# Tuning a minibinder against a CopG domain protein

The target is a bacterial ribbon-helix-helix protein containing a CopG domain, and the binder has 88 residues.

Target sequence: MKTVTLSMRLPRSEVQQLASAATLGGLDRSAFLKHALRRGARDLMLEQAGDAYRRGAATLSRAAEMAGLNLRDFMARMRSANLELNYSVDDLAKDLRP

Starting binder: GSSSTIDVEIVITVTKPSGEVHEFVKFMELNAEEFGFDENINGPGVRALIRFAKVLALAFAVYVEDDDDDDDDIEIIITIIITYEDDD

Predicted complex (target, then binder):
């Protein structure tokens, strides 16, 4: 059994950018946190599933299951994911405004 | 067969200028092969995990900045702890 530890400091400028985006989104902080957690978990699952599919470790159907999506939504998200995943503060603000 | 489990713990520590410390912990269990884990920490799964942890950290920081919007010295530390079996 092995353990790897990664540690990093998040710059203050990124914190301020996120705070501004939450204000623009019109959400209280509890709703913002819940949304960010849900979005981050989905993004992780989607990226993992997409990589498994590209490696051949998972079929397309299994990858959709890994991402917690039906096949149609997974395929739509995969087309989107071919774009750069430069997740910006503006992108977060847009996600917060359904 | 060929799959193994990794345990991931994400610890986010926010220290306010007053010295007050807030901690958020997220646990998850992932399939190492499907996740693409590489013990050299170069796999696409690890990069995705770091992005996820940054999103968590930013959201948590906004949550704890409730008093005033203007924190000069807030410090955010992200710690990701990955536990796995080293066989094969």
């Amino acid at each position: 059994m092995k353990t790897v530890t990664l540690s990093m400091r998040l710059p203050r400028s990124e914190v301020q950018q996120l705070a501004s985006a939450a204000t623009l989104g019109g959400l209280d902080r509890s709703a913002f946190l819940k949304h960010a957690l849900r979005r981050g978990a989905r993004d992780l699952m989607l990226e993992q599933a997409g990589d498994a599919y590209r490696r051949g470790a998972a079929t397309l159907s299994r990858a959709a299951e890994m991402a917690g999506l039906n096949l149609r939504d997974f395929m739509a998200r995969m087309r989107s994911a071919n774009l750069e995943l430069n997740y910006s503060v503006d992108d977060l603000a847009k996600d917060l405004r359904p | 067969g060929s799959s193994s489990t990794i345990d991931v713990e994400i610890v986010i520590t926010v220290t306010k200028p007053s010295g007050e410390v807030h901690e958020f912990v997220k646990f998850m269990e992932l399939n190492a092969e499907e996740f693409g884990f590489d013990e050299n920490i170069n796999g696409p799964g690890v990069r995705a995990l770091i992005r996820f942890a940054k999103v968590l950290a930013l959201a948590f920081a906004v949550y704890v900045e409730d008093d005033d919007d203007d924190d000069d010295d807030i410090e955010i530390i992200i710690t990701i702890i990955i536990t796995y079996e080293d066989d094969d």

All structures and binding effects described here are computed, not measured.

The binder's third strand pairs with the target's first, from target Lys2 to Leu10. The binder's helix lies across hydrophobic target residues including Leu33, Leu37 and Leu44, while an acidic loop reaches target Arg55 and Arg62. Every change is made in the binder and compared with the parent sequence, the best design so far.

## Phe24→His, Ala59→Glu, Ile76→Met, Ile80→His

Phe24 and Ala59 rest on target Leu37 and Leu33, while Ile76 and Ile80 pair with target Leu10 and Leu6. If we make these changes, do we lose affinity?

Result: Yes, predicted affinity falls, and no reliable pose emerges. Polar groups may suit these greasy surroundings poorly, but no single change can be blamed.

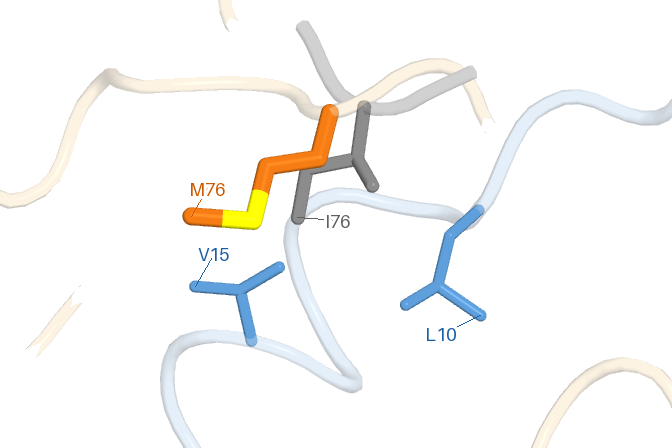
Ile76→Met, overlaid on the parent's pose near target Leu10 and Val15, with the old side chain gray, the new one orange and target residues blue. Only one of the repeated predictions is pictured each time, with dashes for its possible hydrogen bonds; some don't hold up in repeat predictions, and the text doesn't count them.

## Phe24→Met, Ile77→Leu

Phe24 contacts target Leu37, and Ile77 target Arg9. Does this mutant weaken or strengthen the association?

Result: Neither, by prediction. Met24 makes no lasting contact and Leu77 only grazes target Met8, so both original contacts seem dispensable.

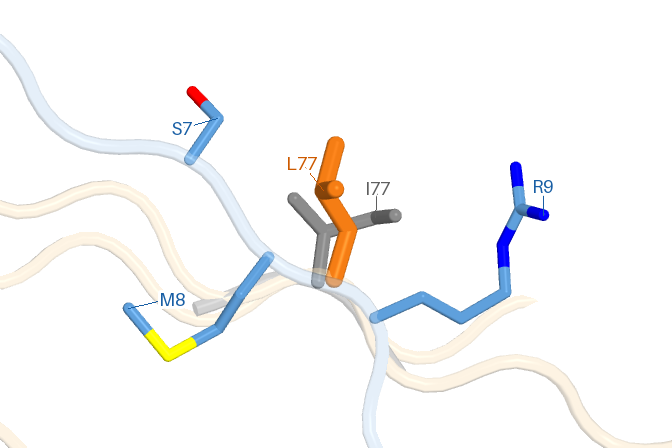
Ile77→Leu beside target Ser7, Met8 and Arg9.

## Glu34→Leu, Phe60→His

Glu34 forms a salt bridge with target Arg62 and touches target Arg55 and Met66. Phe60 brushes target Leu33. Do these changes hurt binding?

Result: No, modelled binding is essentially unchanged. His60 has no stable contact, and Leu34 lies against target Gln48 and Met66, perhaps offsetting the lost salt bridge.

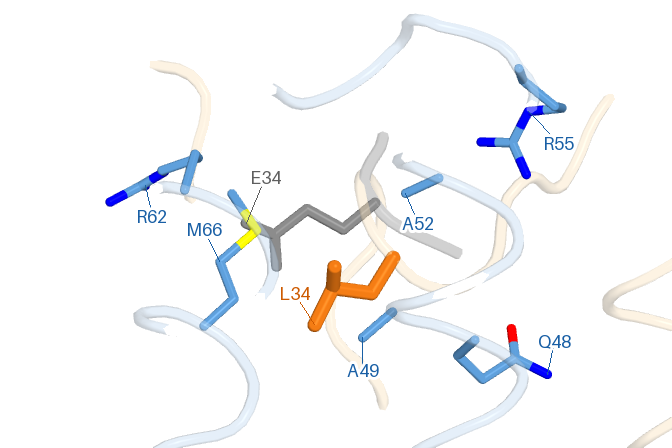
Glu34→Leu among target Gln48, Arg55, Arg62 and Met66.

## Glu34→Tyr, Thr83→Ile

Glu34 bridges to target Arg62, and Thr83 touches target Met1. How should this mutant rank against the parent sequence?

Result: Level with it in predicted binding. Tyr34 rests on target Met66 and Ile83 on target Met1. Again, position 34 seems not to need its charge.

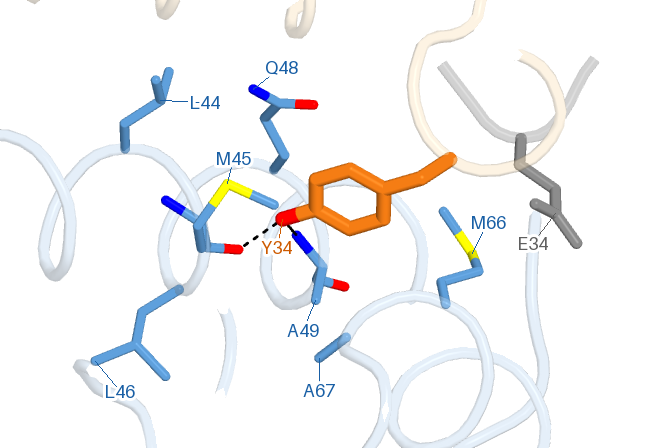
Glu34→Tyr near target Gln48 and Met66.

## Glu33→Pro, Glu34→Asp, Ile41→Arg, Ala59→Asp

Both glutamates make backbone hydrogen bonds to target Arg55. Ile41 touches target Leu6, and Ala59 target Leu33. Is this a better or a worse binder?

Result: Neither; it is expected to stay comparable. Pro33 leans on target Arg55 and Arg41 on target Leu6. Asp34 approaches the like-charged target Asp51, and Asp59 scarcely reaches target Leu33. The contacts do not explain why these apparent drawbacks cost so little.

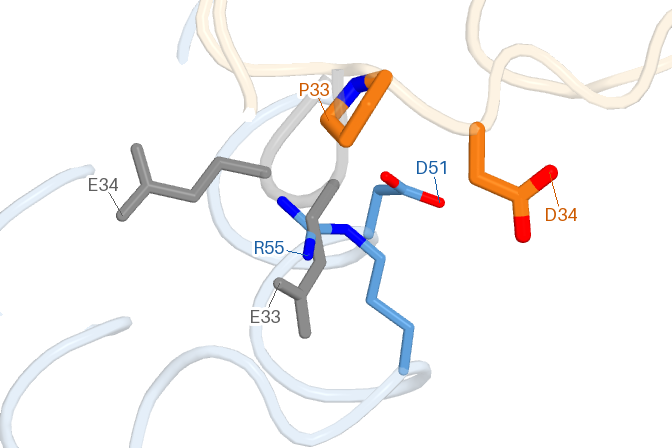
Glu33→Pro and Glu34→Asp near target Asp51 and Arg55, with the parent overlaid on the new pose.

## Phe52→Val, Ala59→Leu, Asp70→Glu, Ile80→Tyr

Phe52 covers target Gly40, Ala41 and Leu44. Ala59 meets target Leu33, Ile80 pairs with target Leu6, and Asp70 has no regular partner. Does this mutant bind more tightly than the parent sequence?

Result: No, computed binding is weaker and the pose is uncertain. Valine may leave the target helix poorly covered, or tyrosine may crowd the paired strands.

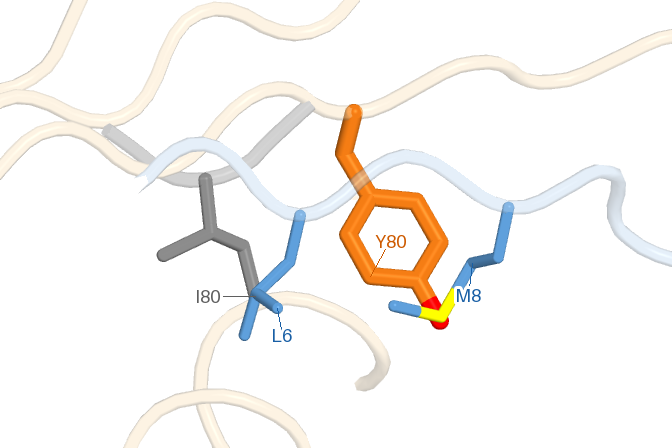
Ile80→Tyr, overlaid on the parent's pose near target Leu6 and Met8.

## Leu49→Glu, Leu56→Tyr

Leu49 grazes target Leu44, and Leu56 sits on target Leu37. Do we lose affinity with these changes?

Result: Yes, predicted affinity drops, with no dependable pose. A charge or a bulky polar ring may disrupt this hydrophobic helix face.

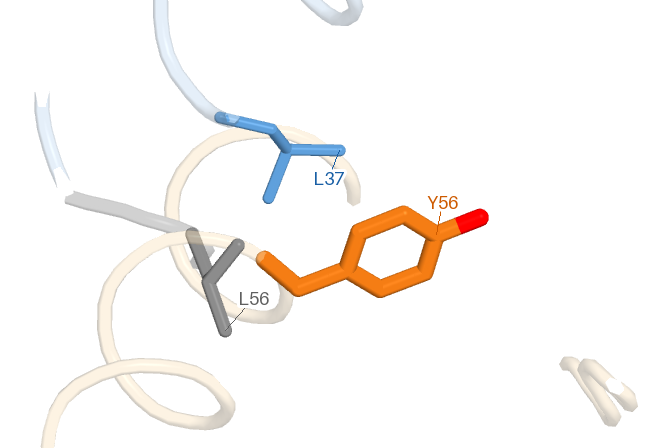
Leu56→Tyr beside target Leu37.

## Glu34→Ser, Pro44→His, Phe52→Trp, Ala59→Met

Glu34 bridges to target Arg62, Pro44 touches target Asp51, Phe52 covers target Gly40, Ala41 and Leu44, and Ala59 meets target Leu33. Does this mutant weaken or strengthen the association?

Result: Neither, in the model. Ser34 hydrogen-bonds to target Gln48, His44 meets target Glu47, and Met59 spans target Leu33 and Leu37. Trp52 covers target Leu37, Gly40 and Ala41, suggesting that these last, small residues leave room for a broad ring.

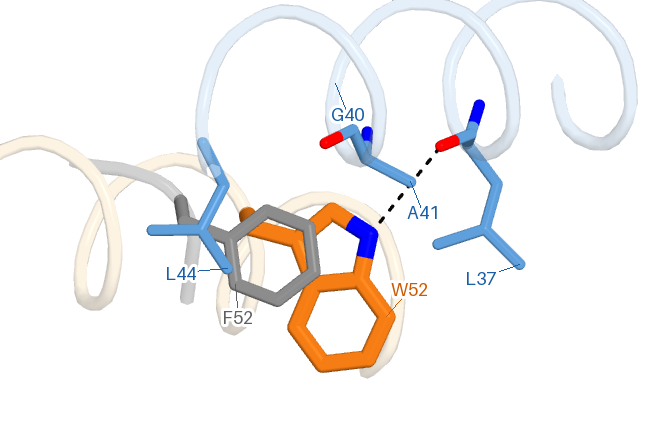
Phe52→Trp over target Leu37, Gly40, Ala41 and Leu44.

## Ala59→Phe, Ile80→Glu

Ala59 contacts target Leu33, and Ile80 pairs with target Leu6. Do these changes hurt binding?

Result: Yes, they are predicted to, and no convincing pose forms. Position 59 has tolerated aspartate and methionine, whereas every Ile80 replacement so far accompanies a loss. Glu80 is the likelier cause, though Phe59 could also crowd the site.

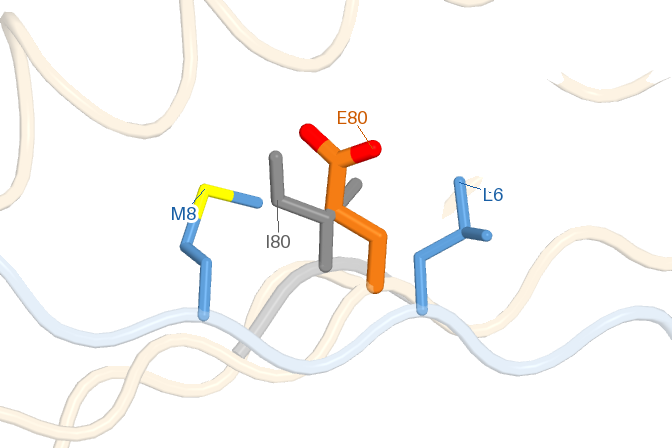
Ile80→Glu near target Leu6 and Met8.

## Lys54→Arg, Val55→Pro, Tyr63→Phe, Tyr84→Asp

Lys54 touches target Leu10, Val55 target Ala36, and Tyr63 target Arg29 and Leu33. Tyr84 pairs with target Lys2. How should this mutant rank against the parent sequence?

Result: Far above it in predicted binding, so it becomes the parent sequence. The pose shifts. Phe63 contacts target Arg29, Ser30 and Leu33, Arg54 skims target Leu6 and Met8, and Pro55 and Asp84 have no lasting partners. Binder Lys26 gains target Leu37, and binder Phe35 gains target Leu44. The benefit may come from this reseating, but cannot be assigned to one change.

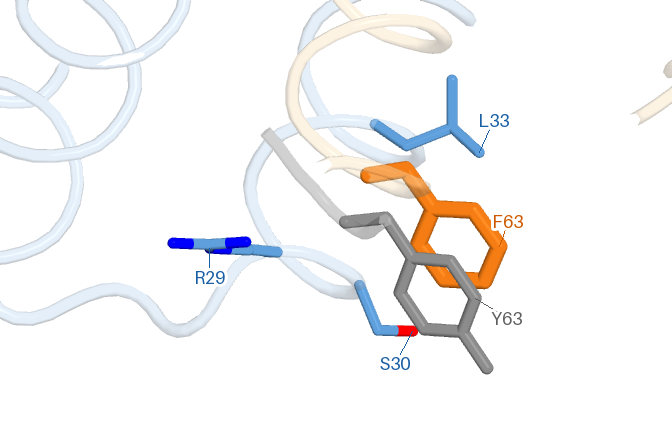
Tyr63→Phe against target Arg29, Ser30 and Leu33.

## Leu58→Gly, Asp72→Gly

Leu58 rests on target Leu10, and Asp72 brushes target Arg12. Does this make a better or a worse binder?

Result: A better one, by prediction, and both changes are kept. Gly72 forms a backbone-to-backbone hydrogen bond with target Arg12, and binder Asp71 gains a salt bridge to it. Gly58 only grazes target Leu18, while binder Ala61 reaches target Val15. Glycine may let the loop bend into place and the helix settle closer.

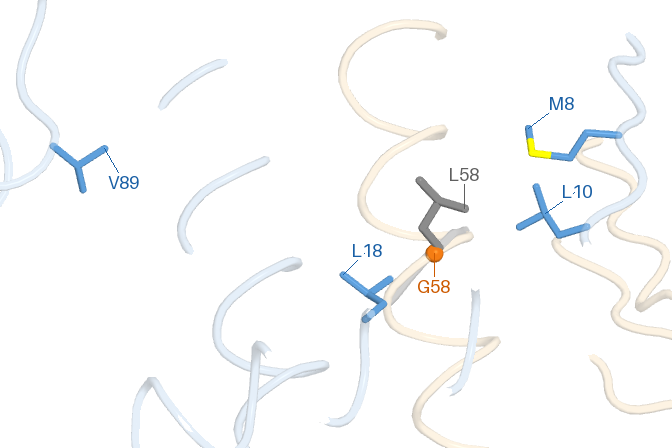
Leu58→Gly near target Met8, Leu10 and Leu18.

## Ala48→Thr, Phe52→Asp, Phe63→Leu, Asp70→Ser

Ala48 meets target Gln48, Phe52 spans target Leu37 to Leu44, Phe63 touches target Ser30 and Leu33, and Asp70 skims target Arg12. Does this mutant bind more tightly than the parent sequence?

Result: No, modelled binding is far weaker, without a trustworthy pose. Asp52 is the chief suspect, since it replaces a ring with a charge on a nonpolar patch.

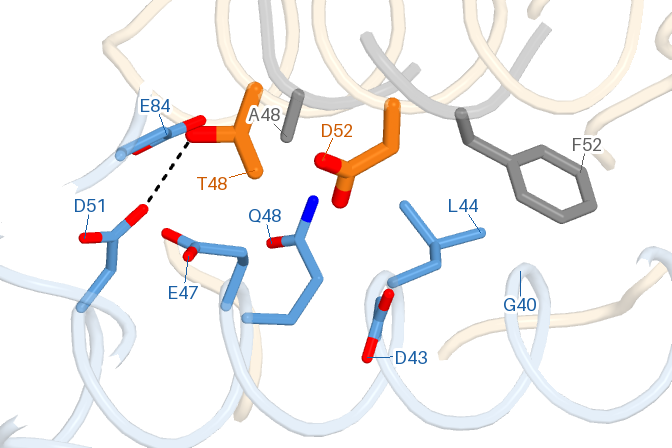
Phe52→Asp and Ala48→Thr near target Gly40, Leu44, Glu47 and Gln48.

## Asp71→Pro, Thr83→Val

Asp71 forms a salt bridge with target Arg12, and Thr83 grazes target Met1. If we make these changes, do we lose affinity?

Result: No, predicted affinity holds, and the parent sequence stays. Pro71 loses the bridge, while Val83 settles on target Met1. Other acidic loop residues may make that bridge redundant.

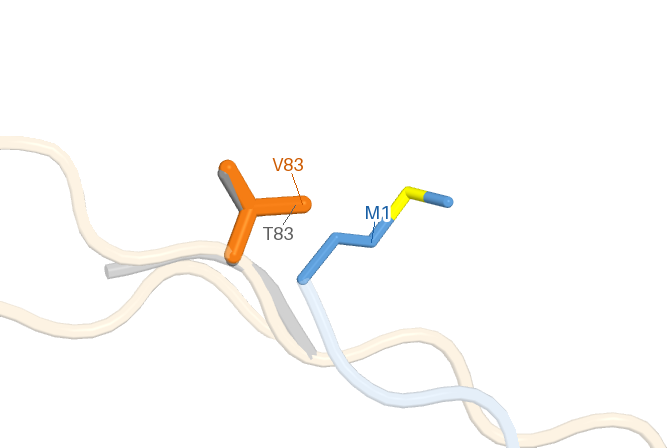
Thr83→Val beside target Met1.

## Glu65→Pro, Gly72→Asp

Glu65 forms a salt bridge with target Arg12 and a backbone hydrogen bond to target Arg29. Gly72 bonds to the backbone of target Arg12. Does this mutant weaken or strengthen the association?

Result: It greatly weakens the computed association. The pose moves, both new residues hardly reach target Arg12, and binder Glu33 and Glu34 lose their bonds to target Arg55. Both changes restrict the backbone, probably distorting the loop.

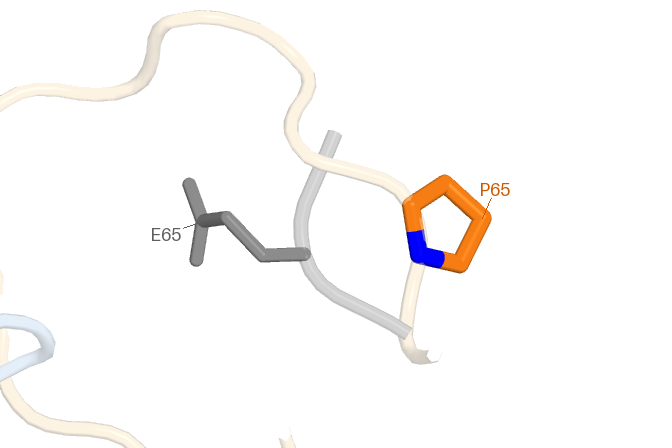
Glu65→Pro, with the parent overlaid on the new pose and no target residue near enough to draw.

## Glu75→Asp, Ile82→Leu

Glu75 brushes target Met8 and Arg9. Ile82, first paired with target Val4, now pairs with target Lys2. Do these changes hurt binding?

Result: No, they are predicted to help, and both are carried forward. Asp75 forms a salt bridge with target Arg9, and Leu82 keeps its backbone bond while also packing against target Lys2. The shorter acid may place its charge better, though either change could contribute.

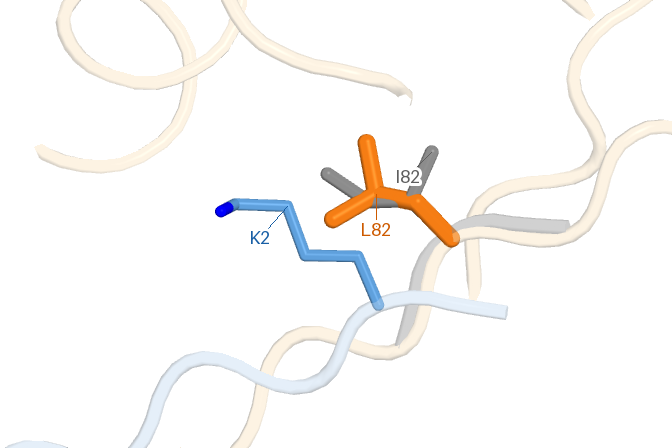
Ile82→Leu beside target Lys2.

## Pro44→Ile, Ile80→Met

Pro44 grazes target Gln48 and Asp51, and Ile80 now pairs with target Val4. How should this mutant rank against the parent sequence?

Result: Far below it in predicted binding, with no reliable pose. Position 44 tolerated histidine earlier, so suspicion falls on losing Ile80, whose branched side chain favors strands.

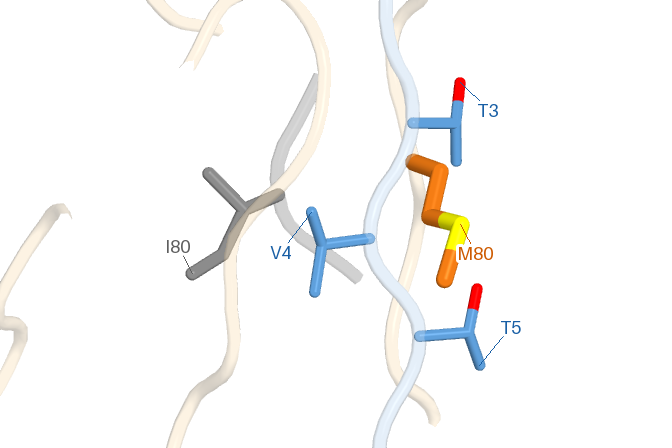
Ile80→Met, overlaid on the parent's pose near target Thr3, Val4 and Thr5.

## What this target wants

The best design carries Lys54→Arg, Val55→Pro, Leu58→Gly, Tyr63→Phe, Asp72→Gly, Glu75→Asp, Ile82→Leu and Tyr84→Asp. Its predicted binding is far better than the starting design's, with a confidently modelled interface.

Final binder: GSSSTIDVEIVITVTKPSGEVHEFVKFMELNAEEFGFDENINGPGVRALIRFARPLAGAFAVFVEDDDDDDGDIDIIITIILTDEDDD

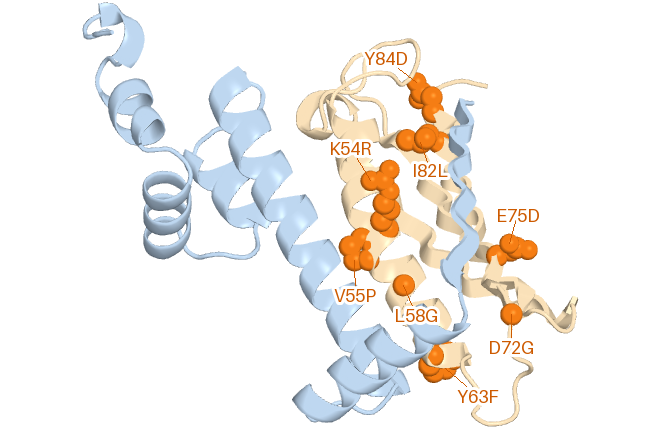
The final complex, with the target pale blue, the binder pale orange and changed side chains as orange spheres.

The predictions favor a hydrophobic binder strand, with Ile74, Ile76, Ile78, Ile80 and Leu82 pairing with target Leu10, Met8, Leu6, Val4 and Lys2. On the binder's helix, they favor an aromatic ring at 52 over target Gly40 and Ala41, with nonpolar Leu56, Val62 and Phe63 covering target Leu37, Phe32 and Leu33. Around target Arg12 and Arg9, they favor an acidic, flexible stretch containing binder Glu65, Gly72 and Asp75. Binder positions 34 and 83 appear permissive.

The predictions argue against replacing Ile80, putting a small or charged residue at 52, making the 49 and 56 pair polar, or stiffening the loop at 65 and 72. Each of these was tested only alongside other changes, so the individual blame remains an inference.